# Minibinder design against CRISPR-associated endoribonuclease Cas2 2

A surface rich in arginine and lysine is well solvated, so a binder must repay the cost of displacing water while also fitting the nonpolar groups between the charges. This site on CRISPR-associated endoribonuclease Cas2 2, from Cyanophyceae, poses that problem to a 93-residue minibinder. All structures and binding outcomes here are computational predictions, and none has been measured.

Target sequence: MDFWLVCYDVRDDKRRRKLAKLLEQRCQRVQYSVFECPLPEKVLTDLLHRRWLKELNLKEDSLRAYPLQRQSRSQAKIFGSPDLYEPPDFLIL

Starting binder: NEEEEDEDLIDDIAELTVLAEEAGEPENAPPAAVLRAIPAHPPRSPEGRITRAARRRARRAVERLNLRNLPNASPETQRRIAILTRRILRAAQ

Computed backbone of the complex, before any changes:
């Protein structure tokens, strides 16, 4: 299964909360505006076009999706307290 | 709101279909064939809601998949499939 790092900069609070809620349905929130999405590329692309991009005002907002190799994710250096919620791997215990 | 719930249902069916196809072996046709019978764009009433017949069809297709073991899927993928199955069965009532 592919992994994606999705991050955004959304100016409006209402649009930002809606986008975060949509992402939380199937991605792990790791920072306020940063998500790790364990999704096949076909699913990611479909969700981007049908749901996620519709919450953006493209004149002032932006979203980036980077492919993330499992090796790179497993080698991540993480510091500080758990952020908004634990990654899915922690929930599997 | 009902429109968002219908879009969430379509998203969950689409994701489940891709995960089941990627987890299944090519020779295990019945589960993949059953999932491909779930319409990507289910019929809608004049009010814009997914029809009752389409909901029943989706529920039956997911129930047939749930009766089948997908032992080749990783534990993470199996957990994701179970989550999507529960959400779809609840939403397709």
């Amino acid at each position: 299964m592919d992994f994606w790092l999705v991050c955004y900069d959304v100016r409006d609070d209402k649009r930002r909360r809606k986008l975060a809620k949509l992402l939380e349905q199937r991605c792990q929130r790791v920072q306020y505006s940063v998500f790790e999405c364990p999704l096949p590329e076909k699913v990611l692309t479909d969700l981007l076009h049908r749901r996620w991009l519709k919450e953006l005002n493209l004149k002032e907002d932006s979203l980036r999706a980077y492919p993330l190799q499992r090796q790179s994710r497993s080698q991540a250096k993480i510091f500080g307290s758990p952020d908004l919620y634990e990654p899915p791997d922690f929930l599997i215990l | 709101n009902e429109e968002e719930e219908d879009e969430d249902l379509i998203d969950d069916i689409a994701e489940l279909t891709v995960l089941a196809e990627e987890a299944g072996e090519p020779e295990n046709a019945p589960p993949a064939a059953v999932l491909r019978a779930i319409p990507a764009h289910p019929p809608r009433s004049p009010e814009g809601r997914i029809t009752r017949a389409a909901r029943r069809r989706a529920r039956r297709a997911v129930e047939r998949l749930n009766l089948r073991n997908l032992p080749n899927a990783s534990p993470e993928t199996q957990r994701r499939i179970a989550i999507l199955t529960r959400r779809i069965l609840r939403a397709a009532q």

Binder helix 1 faces target K18, Q25, R26, R50 and R51, then runs past target V43 and P40. Binder helix 4 approaches target R26 and R70. Each step mutates the best design so far and is compared with it.

## Helix 1 and the basic patch

Step 1, E4->Y + D12->Y, is predicted to impair binding severely. In the starting binder, E4 forms a salt bridge with target K18, and D12 with target R26. Tyrosine is bulky and uncharged, so it can preserve neither ion pair. The variant cannot be placed reliably on the target, and the starting design stays.

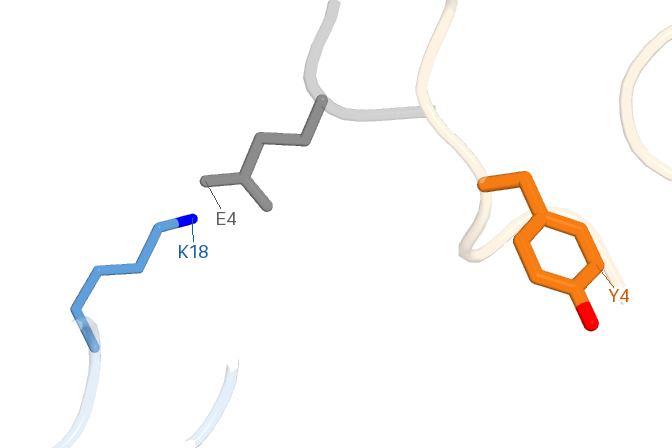
E4->Y near target K18, overlaid on the earlier pose, with the old side chain gray, the new one orange and target residues blue. These views use one predicted model apiece and draw its polar contacts as dashes; some don't hold up in repeat predictions, and the text doesn't count them.

In step 2, D11->K + E76->N comes out far behind in the prediction. Binder D11 lies against target L47 and pairs with target R50 and R51, while E76 on helix 4 pairs with target R70. Lysine might suit the nearby target D46, but repulsion from the arginines plausibly outweighs that. The new contacts are uncertain.

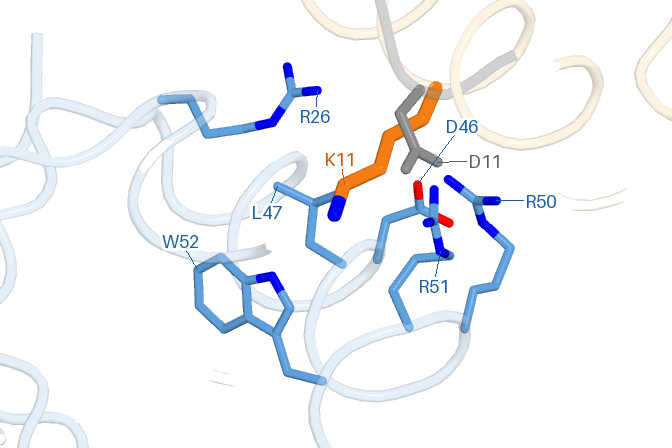
D11->K overlaid on the earlier pose, near target D46, L47, R50 and R51.

Step 3, D8->M + D12->Q + R80->S, is expected to reduce affinity greatly. Binder D8 hydrogen-bonds to target Q25 and pairs with target R51. Removing binder R80 could ease repulsion with target R26, but the same variant neutralizes D12, a partner of that arginine. No dependable pose emerges, perhaps because the lost acids outweigh any relief.

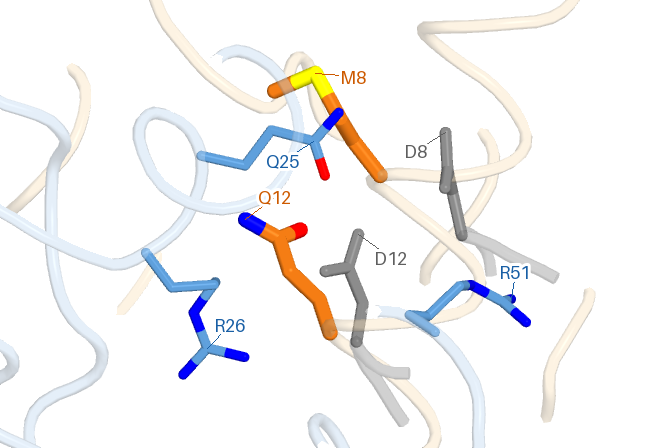
D8->M + D12->Q beside target Q25, R26 and R51.

With D8->N + P43->L, step 4 is less likely to bind, by the model. Binder N8 keeps the hydrogen bond to target Q25 but loses the salt bridge to target R51. Binder R80 also stops resting against target R26, and binder R87 loses its hydrogen bond to the target Q25 backbone. Loop position 43 has no stable target contact before or after, so the missing charge is the likelier cause.

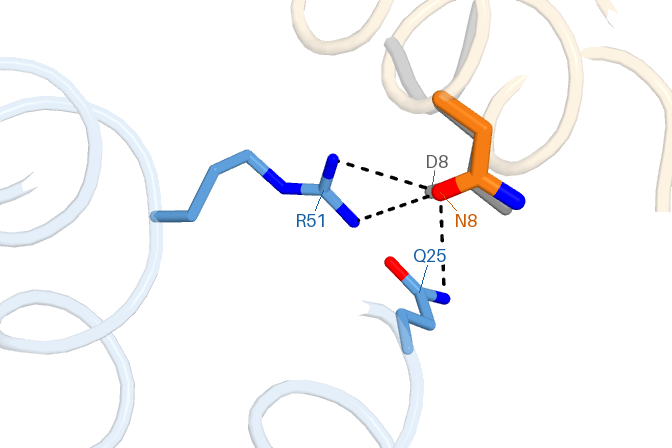
D8->N with target Q25 and R51.

## Along helix 1 and its flanks

Step 5, E4->S + A14->I + R80->Y, is predicted to diminish binding. Serine gives up the charge that pairs with target K18, isoleucine enlarges a helix 1 residue that only grazes target D46, and tyrosine replaces the arginine beside target R26. The binding mode is uncertain, and these effects cannot be separated.

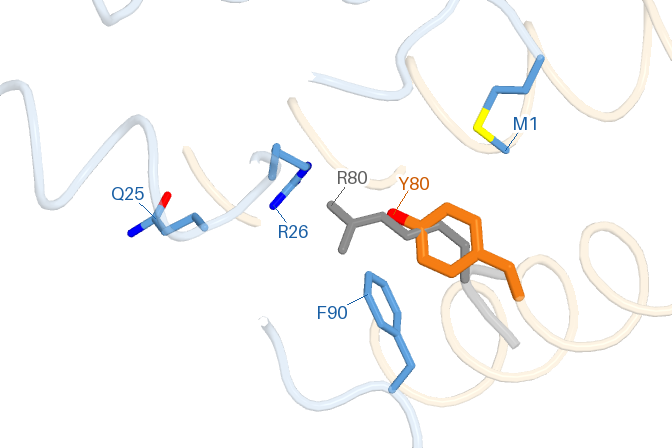
R80->Y among target M1, Q25, R26 and F90.

Step 6 combines E4->D + E22->Y + R80->Y and falls far behind in the prediction. Aspartate retains the charge at binder position 4 but has less reach toward target K18. The tyrosines add rings where binder E22 meets target P40 and binder R80 meets target R26. Either reach or bulk could be responsible, and there is no trustworthy pose to distinguish them.

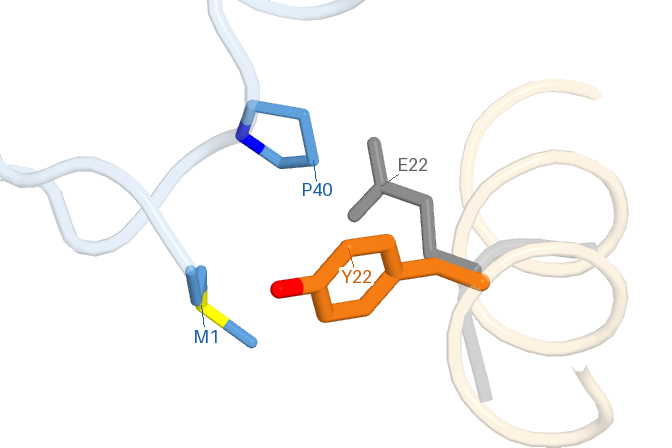
E22->Y overlaid on the earlier pose, beside target M1 and P40.

In step 7, E4->D + D11->Q + L19->I is expected to reduce affinity sharply. Besides shortening binder E4, it neutralizes the partner of target R50 and R51 and changes the branching of a side chain resting on target P40. The complex is poorly defined, although the outcome agrees with step 2 in suggesting a need for binder D11.

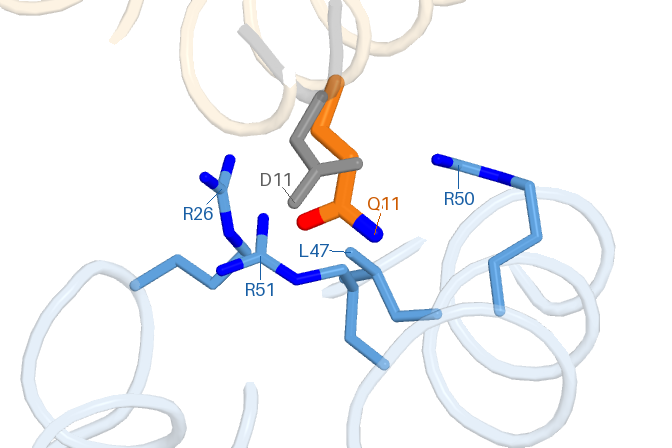
D11->Q overlaid on the earlier pose, with target R26, L47, R50 and R51.

Step 8, A14->I + A40->K, is predicted to improve binding, and both mutations are carried forward. Binder I14 sits against target D46, which alanine scarcely reaches, and binder I10 gains contact with target R50. K40, on binder helix 2, makes no lasting target contact, so fuller packing along helix 1 is the likely explanation. The binder R80 and R87 contacts lost in step 4 disappear here too, suggesting that they are dispensable. In step 5, the accompanying mutations may have masked a benefit from I14.

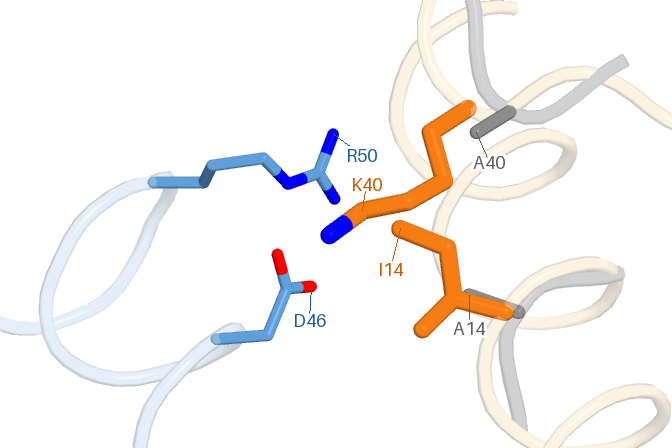
A14->I + A40->K with target D46 and R50.

## Helix 4 and neighbouring contacts

Step 9, D11->Q + R80->Q, is much less likely to bind, by the model. Glutamine at binder position 80 removes a like charge near target R26, but at position 11 it gives up the salt bridges to target R50 and R51. The variant has no clear placement. An amide can accept hydrogen bonds from arginine, yet appears a poor substitute for this carboxylate.

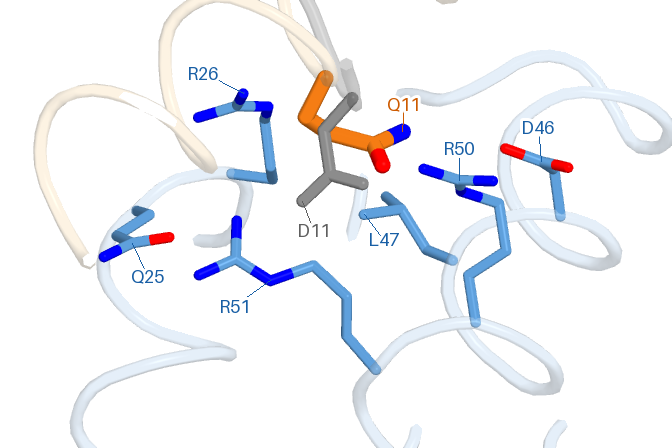
D11->Q amid target R26, D46, L47, R50 and R51.

In step 10, N1->S + P43->E + T77->V comes out ahead in the prediction and becomes the best design so far. Binder loop positions 1 and 43 have no persistent target contact before or after. On helix 4, valine replaces the threonine hydroxyl with a methyl group and now brushes target M1. This nonpolar contact may help, but is too light to explain the gain with confidence.

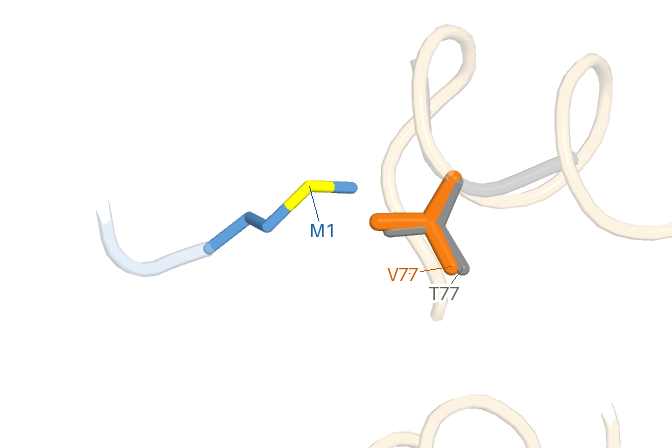
T77->V beside target M1.

Step 11, E4->W + L84->D, is predicted to diminish binding greatly. Tryptophan cannot keep the salt bridge to target K18. Binder L84, on helix 4, only skims target R26. An aspartate there might attract the arginine, but it also favors helices less than leucine does. The geometry is too uncertain to assign a cause.

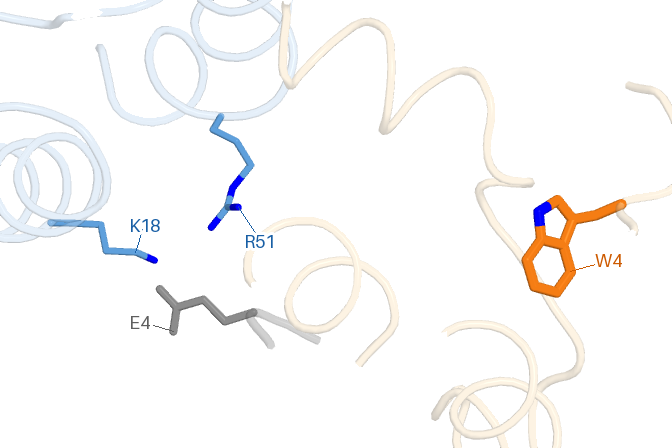
E4->W overlaid on the earlier pose, with target K18 and R51.

## The helix 1 face opposite target R26, R50 and R51

Step 12, E4->Y + E7->W + I10->E, lands far behind in the prediction. Binder Y4 loses contact with target K18. Binder W7 still lies against target R51, but lacks the hydrogen bond that E7 makes to it and the salt bridge to target R50. Binder E10 does form a new salt bridge with target R50, which I10 touches only lightly. That pairing apparently cannot compensate for the losses.

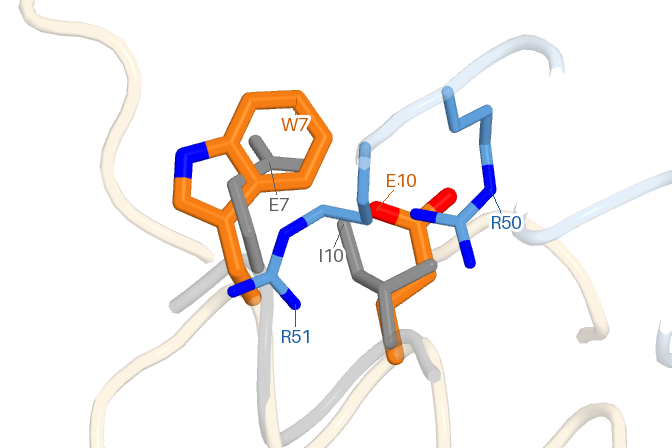
E7->W + I10->E facing target R50 and R51.

For step 13, D8->I + I14->L + E15->D is expected to reduce affinity substantially. Isoleucine cannot reproduce the polar bonds of binder D8 with target Q25 and R51, and leucine reshapes the side chain against target D46. Binder E15 pairs with target R26 while lying along target V43, a dual role that may need the length of glutamate. The new arrangement remains unresolved.

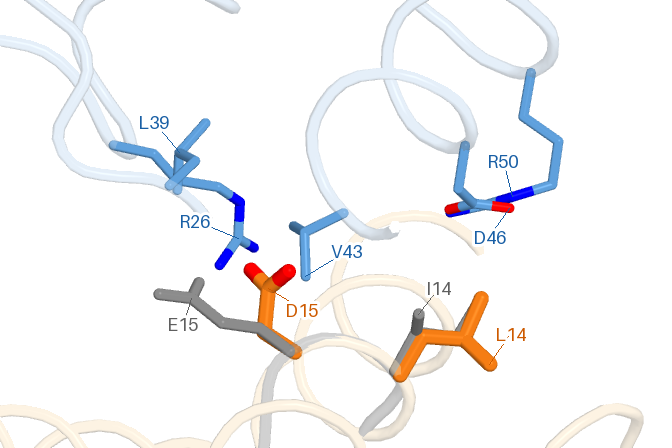
I14->L + E15->D overlaid on the earlier pose, near target R26, V43 and D46.

Step 14, E7->Q + D12->Y, is predicted to impair binding heavily. Glutamine preserves the approximate shape of binder E7 without its attraction to target R50, and tyrosine removes a charge facing target R26. No reliable complex results, consistent with weakened pairing to both arginines.

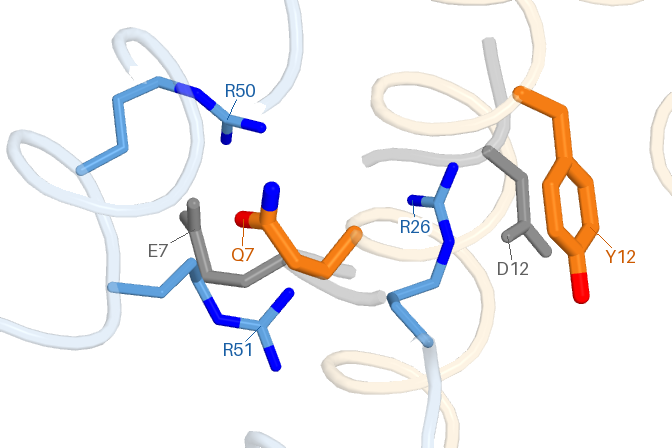
E7->Q + D12->Y with target R26, R50 and R51.

With I10->W + E15->W + R80->Y, step 15 is far less likely to bind, by the model. Large rings replace the binder's light contact with target R50, its glutamate spanning target R26 and V43, and its arginine near target R26. Aromatic rings can stack with arginine, but crowding or lost charge may dominate here. Their placement is uncertain.

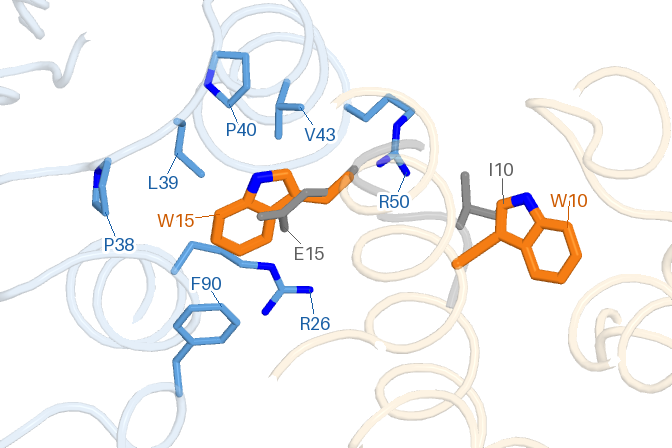
I10->W + E15->W near target R26, P40, V43 and R50.

Step 16, E4->S + D8->E + D11->E, comes out far behind in the prediction. Binder positions 8 and 11 stay acidic, but each grows by a methylene, which could misalign their carboxylates around target R51. Serine also forfeits the pairing with target K18, and the pose is unsettled, so a strict length requirement remains unproven.

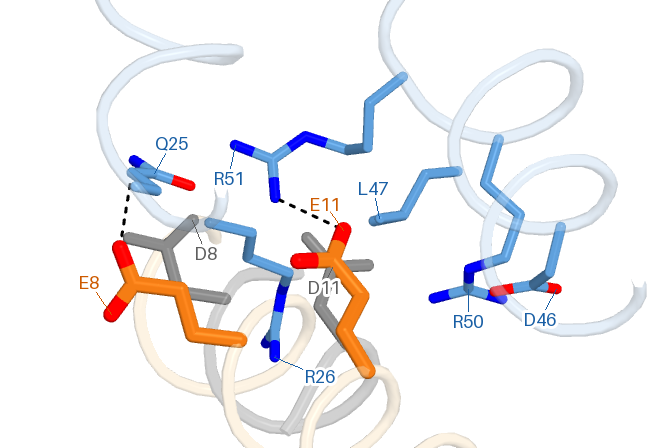
D8->E + D11->E beside target Q25, L47, R50 and R51.

In step 17, E7->W + D11->I + E22->I is expected to reduce affinity markedly. Binder E22 only grazes target P40, whereas binder E7 and D11 supply salt bridges to target R50, with D11 also engaging target R51. Isoleucine might suit target L47, but covering arginines without countercharges is probably costly. The model offers no firm geometry to confirm this.

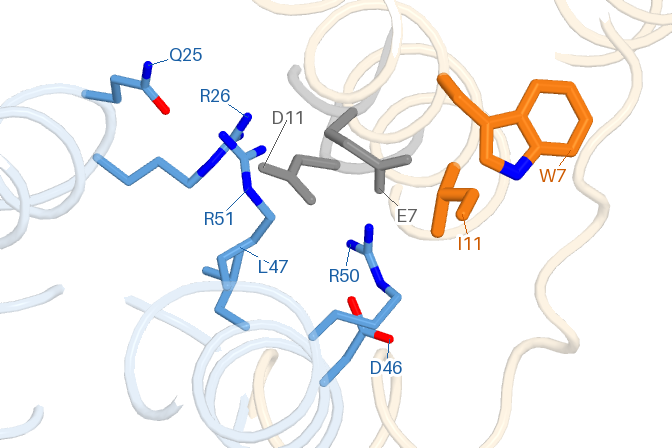
E7->W + D11->I overlaid on the earlier pose, with target L47, R50 and R51.

## Helix 2 and the interface rim

Step 18, E25->D + R36->Y + P39->G, is predicted to boost binding, and all three mutations are kept. Binder loop position 25 and helix 2 positions 36 and 39 make no sustained target contact in either design. However, binder K40, introduced in step 8, now forms a salt bridge with target D46. Replacing the adjacent proline with glycine may free the lysine to reach it, although no variant isolates that mutation.

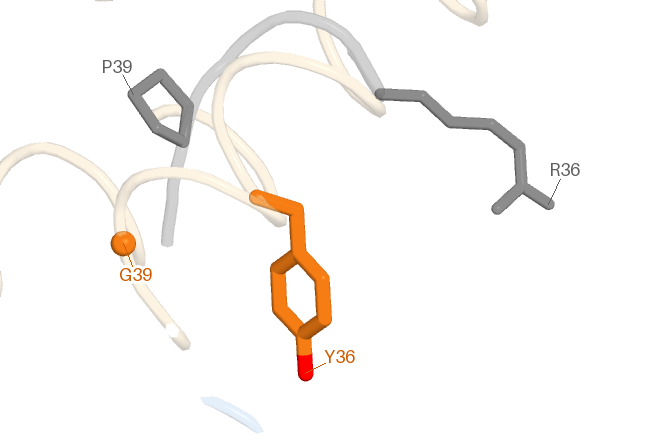
R36->Y + P39->G, with the old binder overlaid on the new pose and no target residue near enough to draw.

## The interface as a whole

The best design overall comes from step 18 and is far ahead of the start in the prediction, with a confidently modelled interface. It carries N1->S + A14->I + E25->D + R36->Y + P39->G + A40->K + P43->E + T77->V.

Final binder: SEEEEDEDLIDDIIELTVLAEEAGDPENAPPAAVLYAIGKHPERSPEGRITRAARRRARRAVERLNLRNLPNASPEVQRRIAILTRRILRAAQ

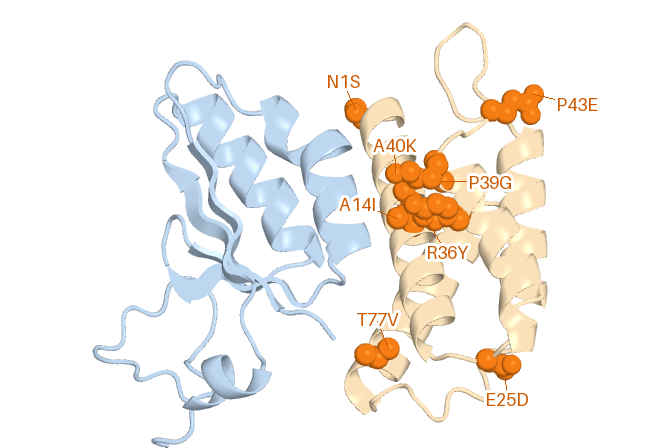
The final complex, with the target pale blue, the binder pale orange and side chains that differ from the start as orange spheres.

The predictions favor an intact acidic face on binder helix 1: E4 for target K18, E7 and D11 for target R50 and R51, D8 for target Q25 and R51, and D12 and E15 for target R26. Every variant altering this set falls behind, though each carries several mutations, so individual contributions are inferred.

Around that face, the favored design has aliphatic side chains: binder I10 against target R50, I14 against target D46, V18 and L19 around target P40, and V77 against target M1. At the rim, binder K40 and E76 pair with target D46 and R70, respectively. The predictions argue against neutralizing, reversing or resizing the central acids, or trading them for hydrophobic bulk. They favor keeping those acids while refining the packing and the binder residues around them.